The target is PTS system transporter subunit IIA from Lacticaseibacillus rhamnosus.

Target sequence: MKIDRILVFTNVNLKTREEVYQFVVKQEFPSDIENAKKLSRELVDREAQGNIQIAESIVLPHAECNYIQRSKLLLIKTQRSIDTWSSDIHDIKVVIVMLLKSDESRNVKMQFVDIMRQLGKDELIEQLLSEDDPELLLKLLS

Starting minibinder: SKKLSKLTLSVNRFALLLSILESLKKSPPDNESEEEQEKFYEEFQETIKEFRKELKKKIKEAQ

Backbone model:
């Protein structure tokens, strides 16, 4: 079952946290420079509230903002691992970015609850690392 | 630089997911019926309860 709020990107040439966040905000705000800067800053600032690493080689950056138009999850698998994401986080291959619209609808909230239940499964975490086919990755999170 | 253990990362995974779930739980939209709002809270509470149980289990294992 395909969910239209999950975007999967594989084999992307992104080498740093800054490059990943610029990629994400460009997807969300291709023409709105001010909101792109706000979102990039929010993603960085959210990391100060707690470590976003959820498994070996996997981080889960997230933001809840009133200027996000559509709640979505971006699954990003890089071409080569990001050696240094931040001072405490290294060797990152999978970036799961969760963008949440403030005051989101019940149906969308429940879709993200289902996604988070999947992210709680060790088997799924292992499959995210090993699988490179975007369609299969989408199915794992659906 | 410091690498976190698999168990510590598992603790952090559930703690992070739980914090996002709690943020999403705050309120259902006002335009839903009382019955739909109650079902919404019940589904969230069940998932939160499961994640709290897993978090407690992982914390014990890490000690």
């Amino acid at each position: 079952m395909k969910i239209d709020r999950i975007l999967v990107f594989t084999n992307v040439n992104l080498k740093t946290r800054e490059e990943v966040y610029q990629f994400v905000v460009k997807q969300e705000f291709p023409s709105d420079i001010e909101n792109a800067k706000k979102l990039s800053r929010e993603l960085v600032d959210r990391e100060a509230q707690g470590n976003i690493q959820i498994a070996e080689s996997i981080v889960l950056p997230h933001a809840e903002c009133n200027y996000i138009q559509r709640s979505k999850l971006l699954l990003i698998k890089t071409q080569r691992s990001i050696d240094t994401w931040s001072s405490d986080i290294h060797d990152i291959k999978v970036v799961i970015v969760m963008l949440l619209k403030s005051d989101e609808s019940r149906n969308v909230k429940m879709q993200f609850v289902d996604i988070m239940r999947q992210l709680g499964k060790d088997e799924l975490i292992e499959q995210l690392l090993s699988e490179d086919d975007p369609e299969l990755l989408l199915k794992l999170l659906s | 630089s410091k690498k976190l253990s698999k168990l510590t990362l598992s603790v952090n995974r559930f703690a992070l997911l739980l914090s996002i779930l709690e943020s999403l739980k705050k309120s259902p939209p006002d335009n839903e019926s009382e019955e739909e709002q109650e079902k919404f809270y019940e589904e969230f509470q069940e998932t939160i309860k499961e994640f709290r149980k897993e978090l407690k289990k992982k914390i014990k294992e890490a000690q």

Every structure and change in binding described here is predicted; none has been measured.

## Mutant 1

What happens when the binder takes N12T, R13I and I20T in helix 1, with P29N in the loop? It ranks far lower than the starting design, our incumbent.

No reliable pose emerges, so only the old contacts offer clues. Binder N12 and R13 hydrogen-bond to target backbone, R13 pairs with target D122, and I20 and P29 rest against target M98 and R106, respectively. Giving up both polar anchors and hydrophobic packing may be too much.

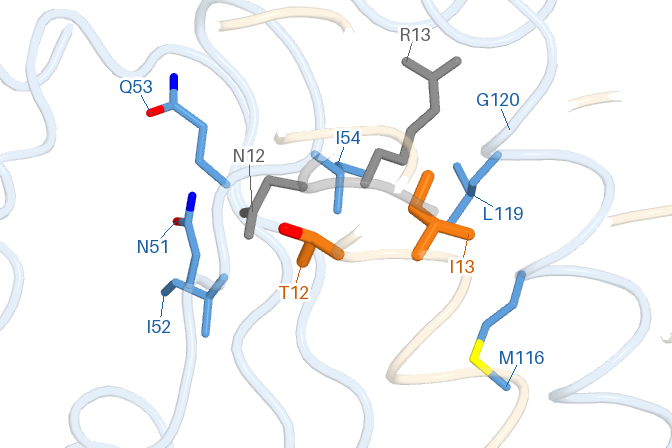
R13I and N12T near target N51, Q53, I54 and L119, with old side chains gray, new ones orange and target residues blue. Only one of the repeated predictions is pictured each time, with dashes for its possible hydrogen bonds; the discussion ignores those that don't recur across predictions.

## Mutant 2

How do L9F and N12L in helix 1 fare with E32L in the loop? Computed binding is about level, and the incumbent stays.

The larger F9 extends its reach to target I54 and E56. The leucines, however, cannot keep N12's hydrogen bonds to target backbone or E32's salt bridge to target R106. Gains and losses may cancel.

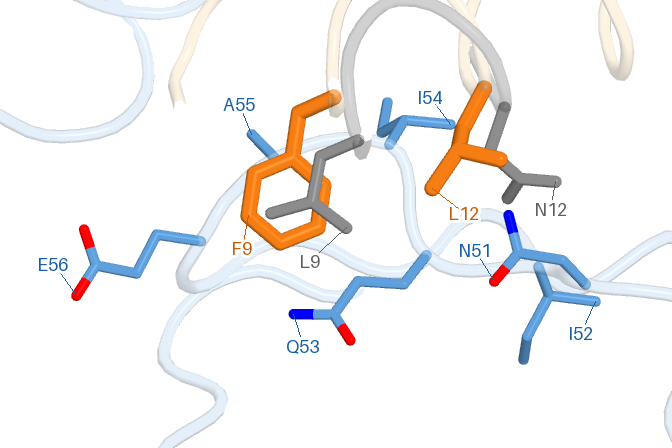
L9F and N12L beside the target stretch from N51 to E56.

## Mutant 3

What comes of L17T in helix 1 with T47Y and E50D in helix 2? The mutant underperforms the incumbent by a wide margin in silico.

Y47 gains a hydrogen bond to target D114, and D50 preserves the salt bridge to target R117. But the small, polar T17 loses target L119, and nearby binder F14 and L21 also lose packing, suggesting a loosened hydrophobic center.

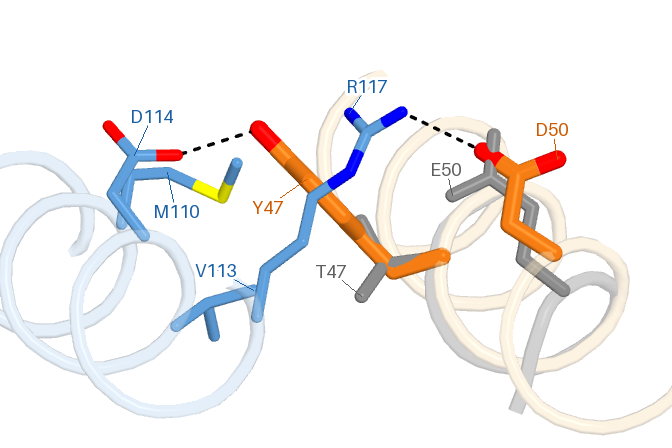
T47Y and E50D with target M110, V113, D114 and R117.

## Mutant 4

Where do R13I and L24F in helix 1, plus E43D in helix 2, leave the design? Computed binding goes down sharply.

I13 finds hydrophobic partners but cannot reproduce arginine's bonds to target backbone and D122. The shorter D43 drops the salt bridge to target R106, while F24 still lies against target L100. The missing polar links are a plausible cause.

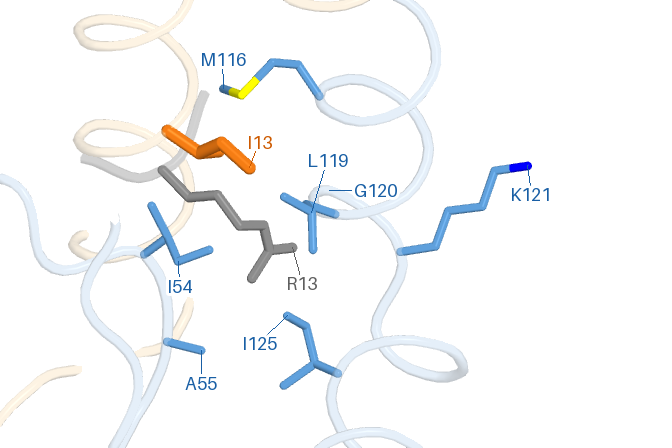
R13I among target I54, M116, L119 and I125.

## Mutant 5

What about L17N in helix 1, P29S in the loop, and E43D and E50D in helix 2? This combination ranks worse than the incumbent.

Polar N17 keeps target M116 but loses L119, as threonine does. S29 only grazes target R106, and D43 no longer pairs with it, though D50 holds target R117. Either weakened patch could contribute.

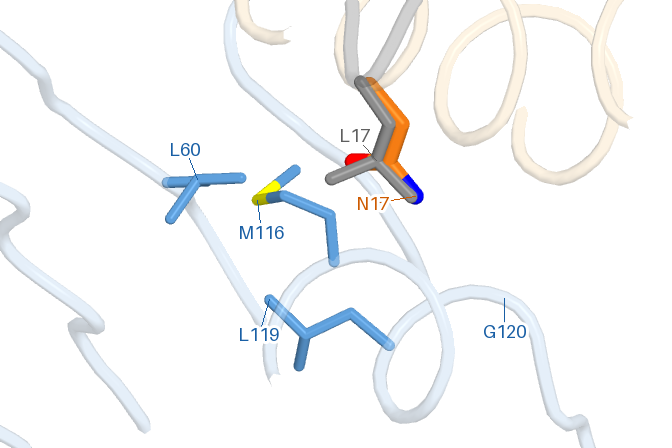
L17N facing target L60, M116 and L119.

## Mutant 6

How does the binder respond to L9Y and L17I in helix 1 with T47I in helix 2? It ranks higher and becomes the incumbent, carrying all three substitutions forward.

Y9 lays its ring along target Q53 to E56 and hydrogen-bonds to Q53, which phenylalanine does not. I17 retains target M116 and L119. I47 exchanges target R117 for M110 while keeping V113, suitable company for a hydrophobic side chain. The credit cannot be assigned to any one change.

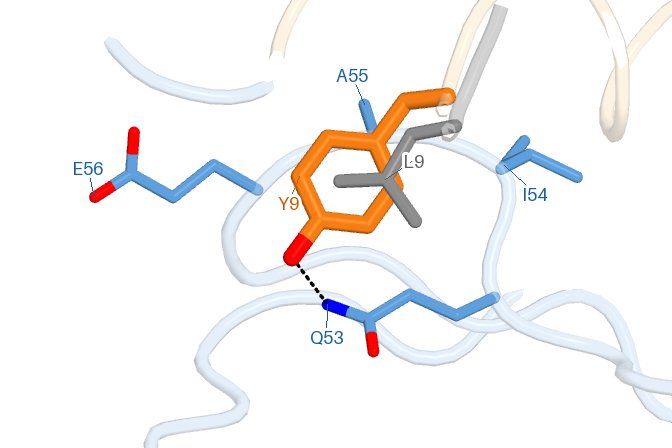
L9Y alongside target Q53, I54, A55 and E56.

## Mutant 7

What follows from Y9W and I17V in helix 1 with E36Y and E50N in helix 2? The result is expected to be a much weaker binder than the new incumbent.

W9 covers the same stretch without the hydrogen bond to target Q53, V17 falls short of target L119, and neutral N50 lets go of target R117. Binder N12 also loses its hydrogen bonds. Y36's packing against target R106 apparently cannot compensate.

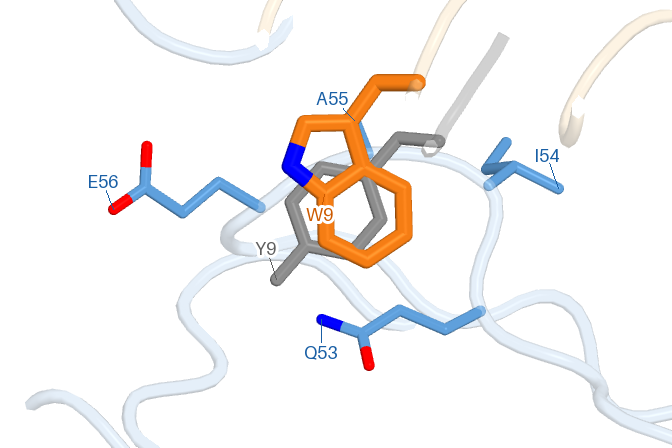
Y9W against target residues Q53 to E56.

## Mutant 8

Which way does the ranking move with S10Q in helix 1 and F51Y and K58M in helix 2? The mutant ranks lower.

Q10 gains a hydrogen bond to target D122, but M58 surrenders a salt bridge to that same residue. Y51 only brushes target M116 and R117, perhaps because its hydroxyl fits poorly where phenylalanine sits snugly.

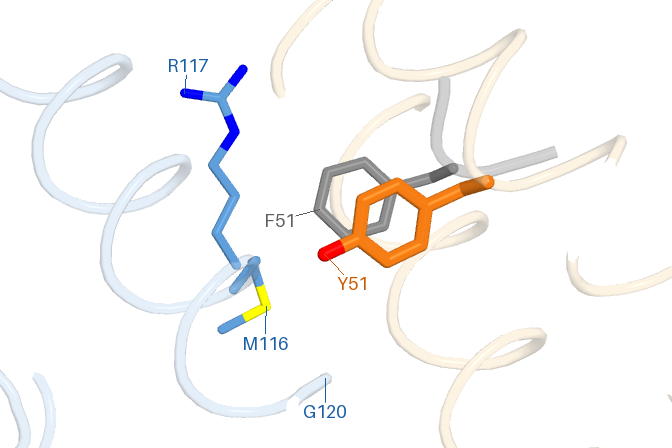
F51Y near target M116, R117 and G120.

## Mutant 9

What do Y9A and L24I in helix 1 do alongside S27M in the loop? Computed binding goes down.

Alanine removes nearly all of the ring's contact with target Q53 to E56. I24 moves from target L100 toward V113, while M27 picks up L100 but forfeits serine's side-chain hydrogen bonds. The binder's loop also loses contacts with target E104 and R106, so the cost may be spread out.

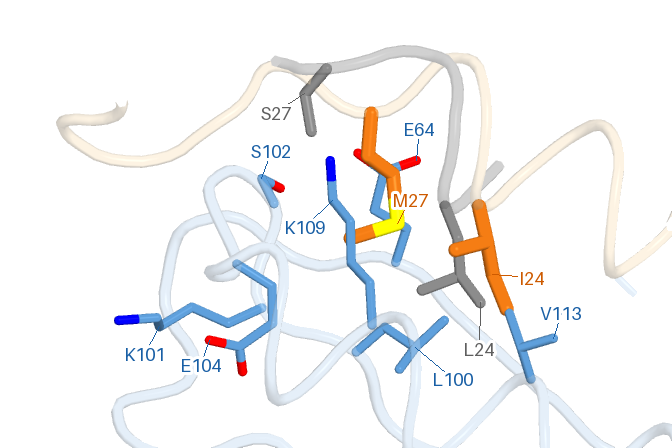
S27M and L24I amid target E64, L100, S102, K109 and V113.

## Mutant 10

How does Y9W fare with R13D, also in helix 1, and F40D in helix 2? The mutant ranks far worse than the incumbent.

Its placement on the target is uncertain. In the old pose, D13 would bring a negative charge near target D122, and D40 would remove a ring lying against target R106 and K109. Repulsion and lost packing are reasonable guesses.

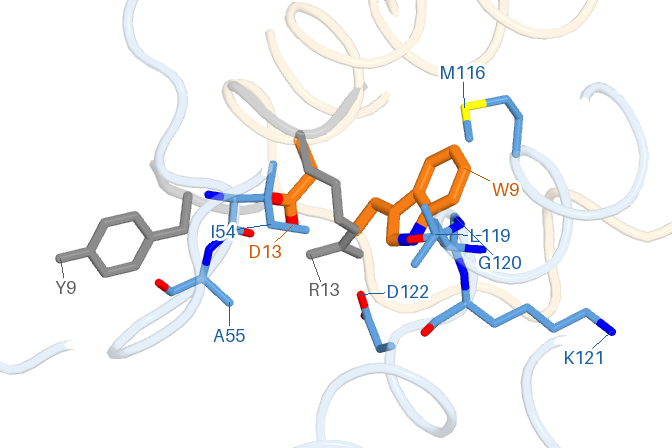
Y9W and R13D, with the mutant laid onto the earlier design's pose, near target I54, A55, L119 and D122.

## Mutant 11

What is the effect of D30S in the loop with I47V and F51Y in helix 2? Together they underperform the incumbent in silico.

S30 loses the backbone hydrogen bond to target E104, the smaller V47 no longer reaches target M110, and Y51 again sits loosely by target M116 and R117. Several modest losses probably add up.

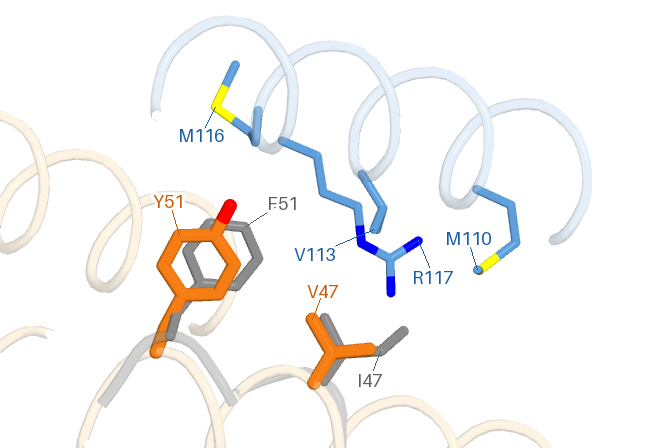
I47V and F51Y opposite target M110, V113, M116 and R117.

## Mutant 12

What if helix 1 takes S5K and S19E, the loop S27V, and helix 2 F44M? Computed binding goes up, and all four substitutions pass into the new incumbent.

Longer than serine and negatively charged, E19 forms a salt bridge with target R46 and a hydrogen bond with target H62. V27 trades side-chain hydrogen bonds for packing against target S102, M44 keeps target V113 but loses M110, and K5 has no lasting partner. E19 is an appealing explanation, though it is not tested alone.

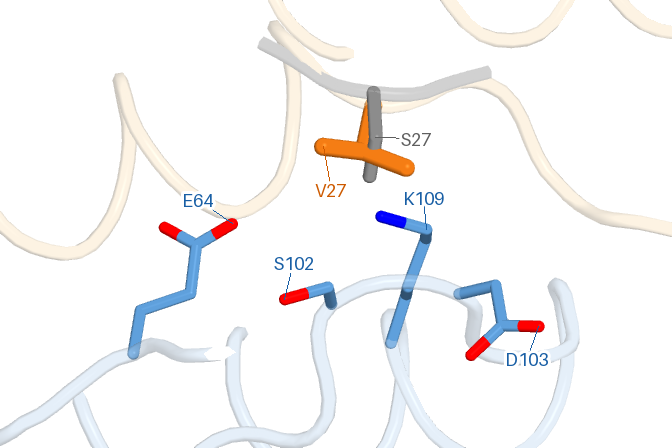
S27V beside target E64, S102, D103 and K109.

## Mutant 13

Where do Y9Q and E19D in helix 1, with E36R and F40V in helix 2, place the design? It ranks far lower than the incumbent.

The pose moves. Q9 loses the ring's packing, and D19, despite its charge, seems too short for target R46 and H62. R36 loses a backbone hydrogen bond to target R106, possibly through repulsion, and V40 loses target K109.

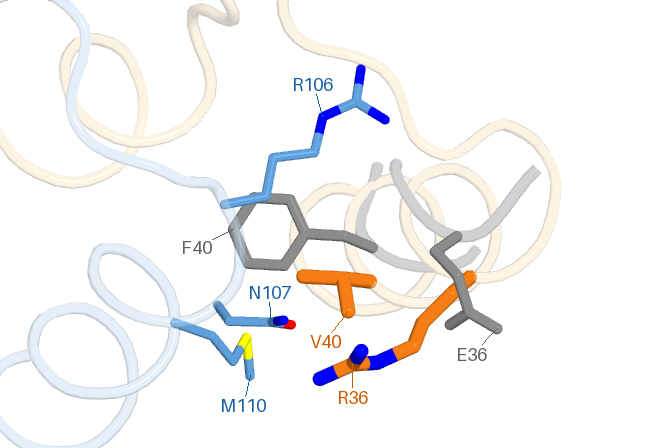
F40V and E36R near target R106, N107 and M110, with the old binder laid onto the new pose.

## Mutant 14

How about E19L in helix 1 with E36W, M44I and I47V in helix 2? This mutant is expected to be a weaker binder.

Leucine cannot make glutamate's polar bonds to target R46 and H62 and finds no stable substitute. W36 leans on target R106, and I44 and V47 both retain target V113. That points toward position 19, although binder Y9 and V27 also lose contacts.

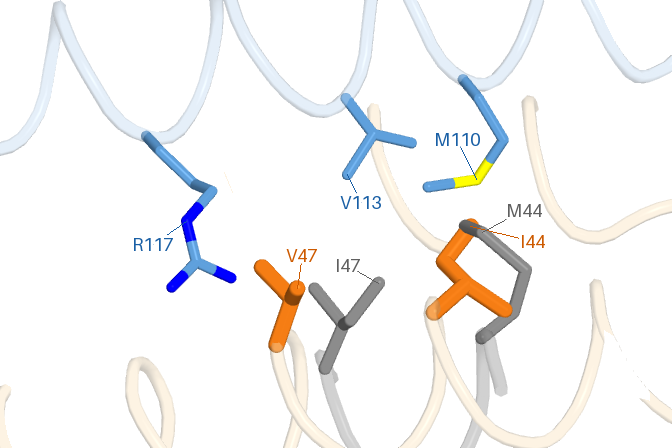
I47V and M44I by target M110, V113 and R117.

## Mutant 15

What results from I17V and I20A in helix 1 with F40K in helix 2? Computed binding falls steeply.

The binder settles differently. A20 abandons the patch formed by target L60, H62, M98 and M116, and V17 again misses target L119. K40 replaces a well-packed ring with a positive charge near target R106. Underfilled space and repulsion may both matter.

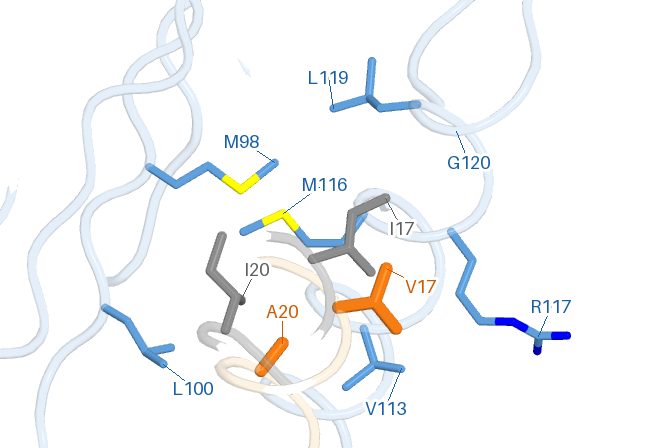
I20A and I17V with target M98, V113, M116 and L119.

## Mutant 16

What do D30A and E32L in the loop bring with Q45E in helix 2? The mutant ranks about the same, so the incumbent stays.

A30 removes a negative charge near target D103 but loses the backbone bond to target E104. L32 gives up the salt bridge to target R106, and E45 stays clear of the interface. Reduced repulsion and new packing by binder P29 may offset the losses.

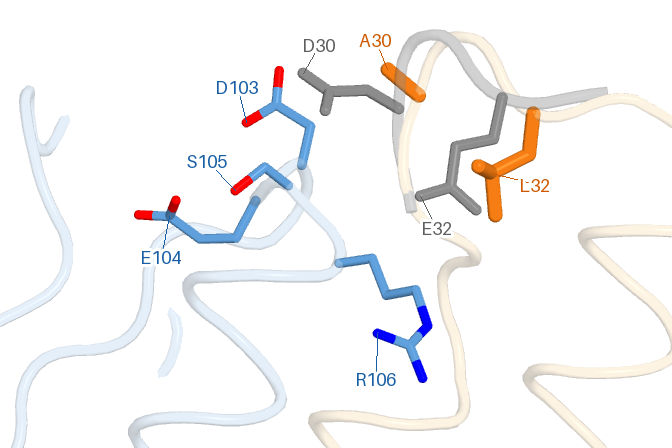
D30A and E32L along target D103, E104, S105 and R106.

## What the target wants

The best design overall is mutant 12, which ranks far higher than the start and carries S5K, L9Y, L17I, S19E, S27V, F44M and T47I.

Final sequence: SKKLKKLTYSVNRFALILEILESLKKVPPDNESEEEQEKFYEEMQEIIKEFRKELKKKIKEAQ

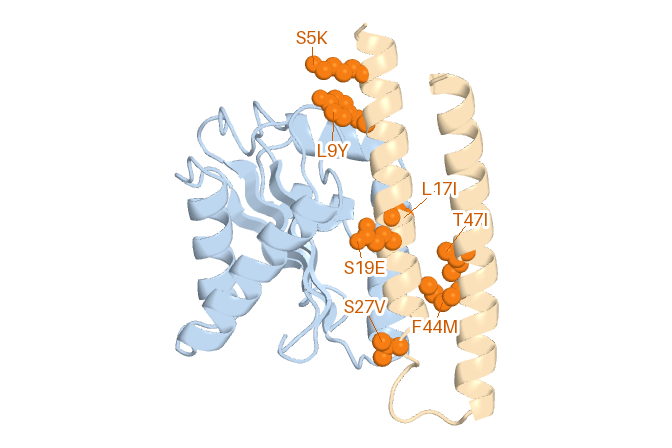
The whole final complex, with the target pale blue, the binder pale orange and side chains that differ from the start as orange spheres.

Because substitutions come in groups, each position's preference is an inference. The predictions favor a hydrophobic center on binder helix 1, with isoleucine or leucine at 17 reaching target M116 and L119, and isoleucine at 20 covering the patch around target M98. Around it they favor side chains long enough to make specific polar bonds: tyrosine at 9 for target Q53, arginine at 13 for target backbone and D122, and glutamate at 19 for target R46 and H62.

On helix 2, the favored choices are phenylalanine at 40 and 51, with methionine at 44 and isoleucine at 47 against target V113. The loop's E32 salt bridge appears dispensable, since both mutants carrying E32L hold level. The predictions argue against replacing R13, shrinking 17 or 20 or making them polar, shortening or neutralizing E19, putting a charge at 40, and adding a hydroxyl at 51.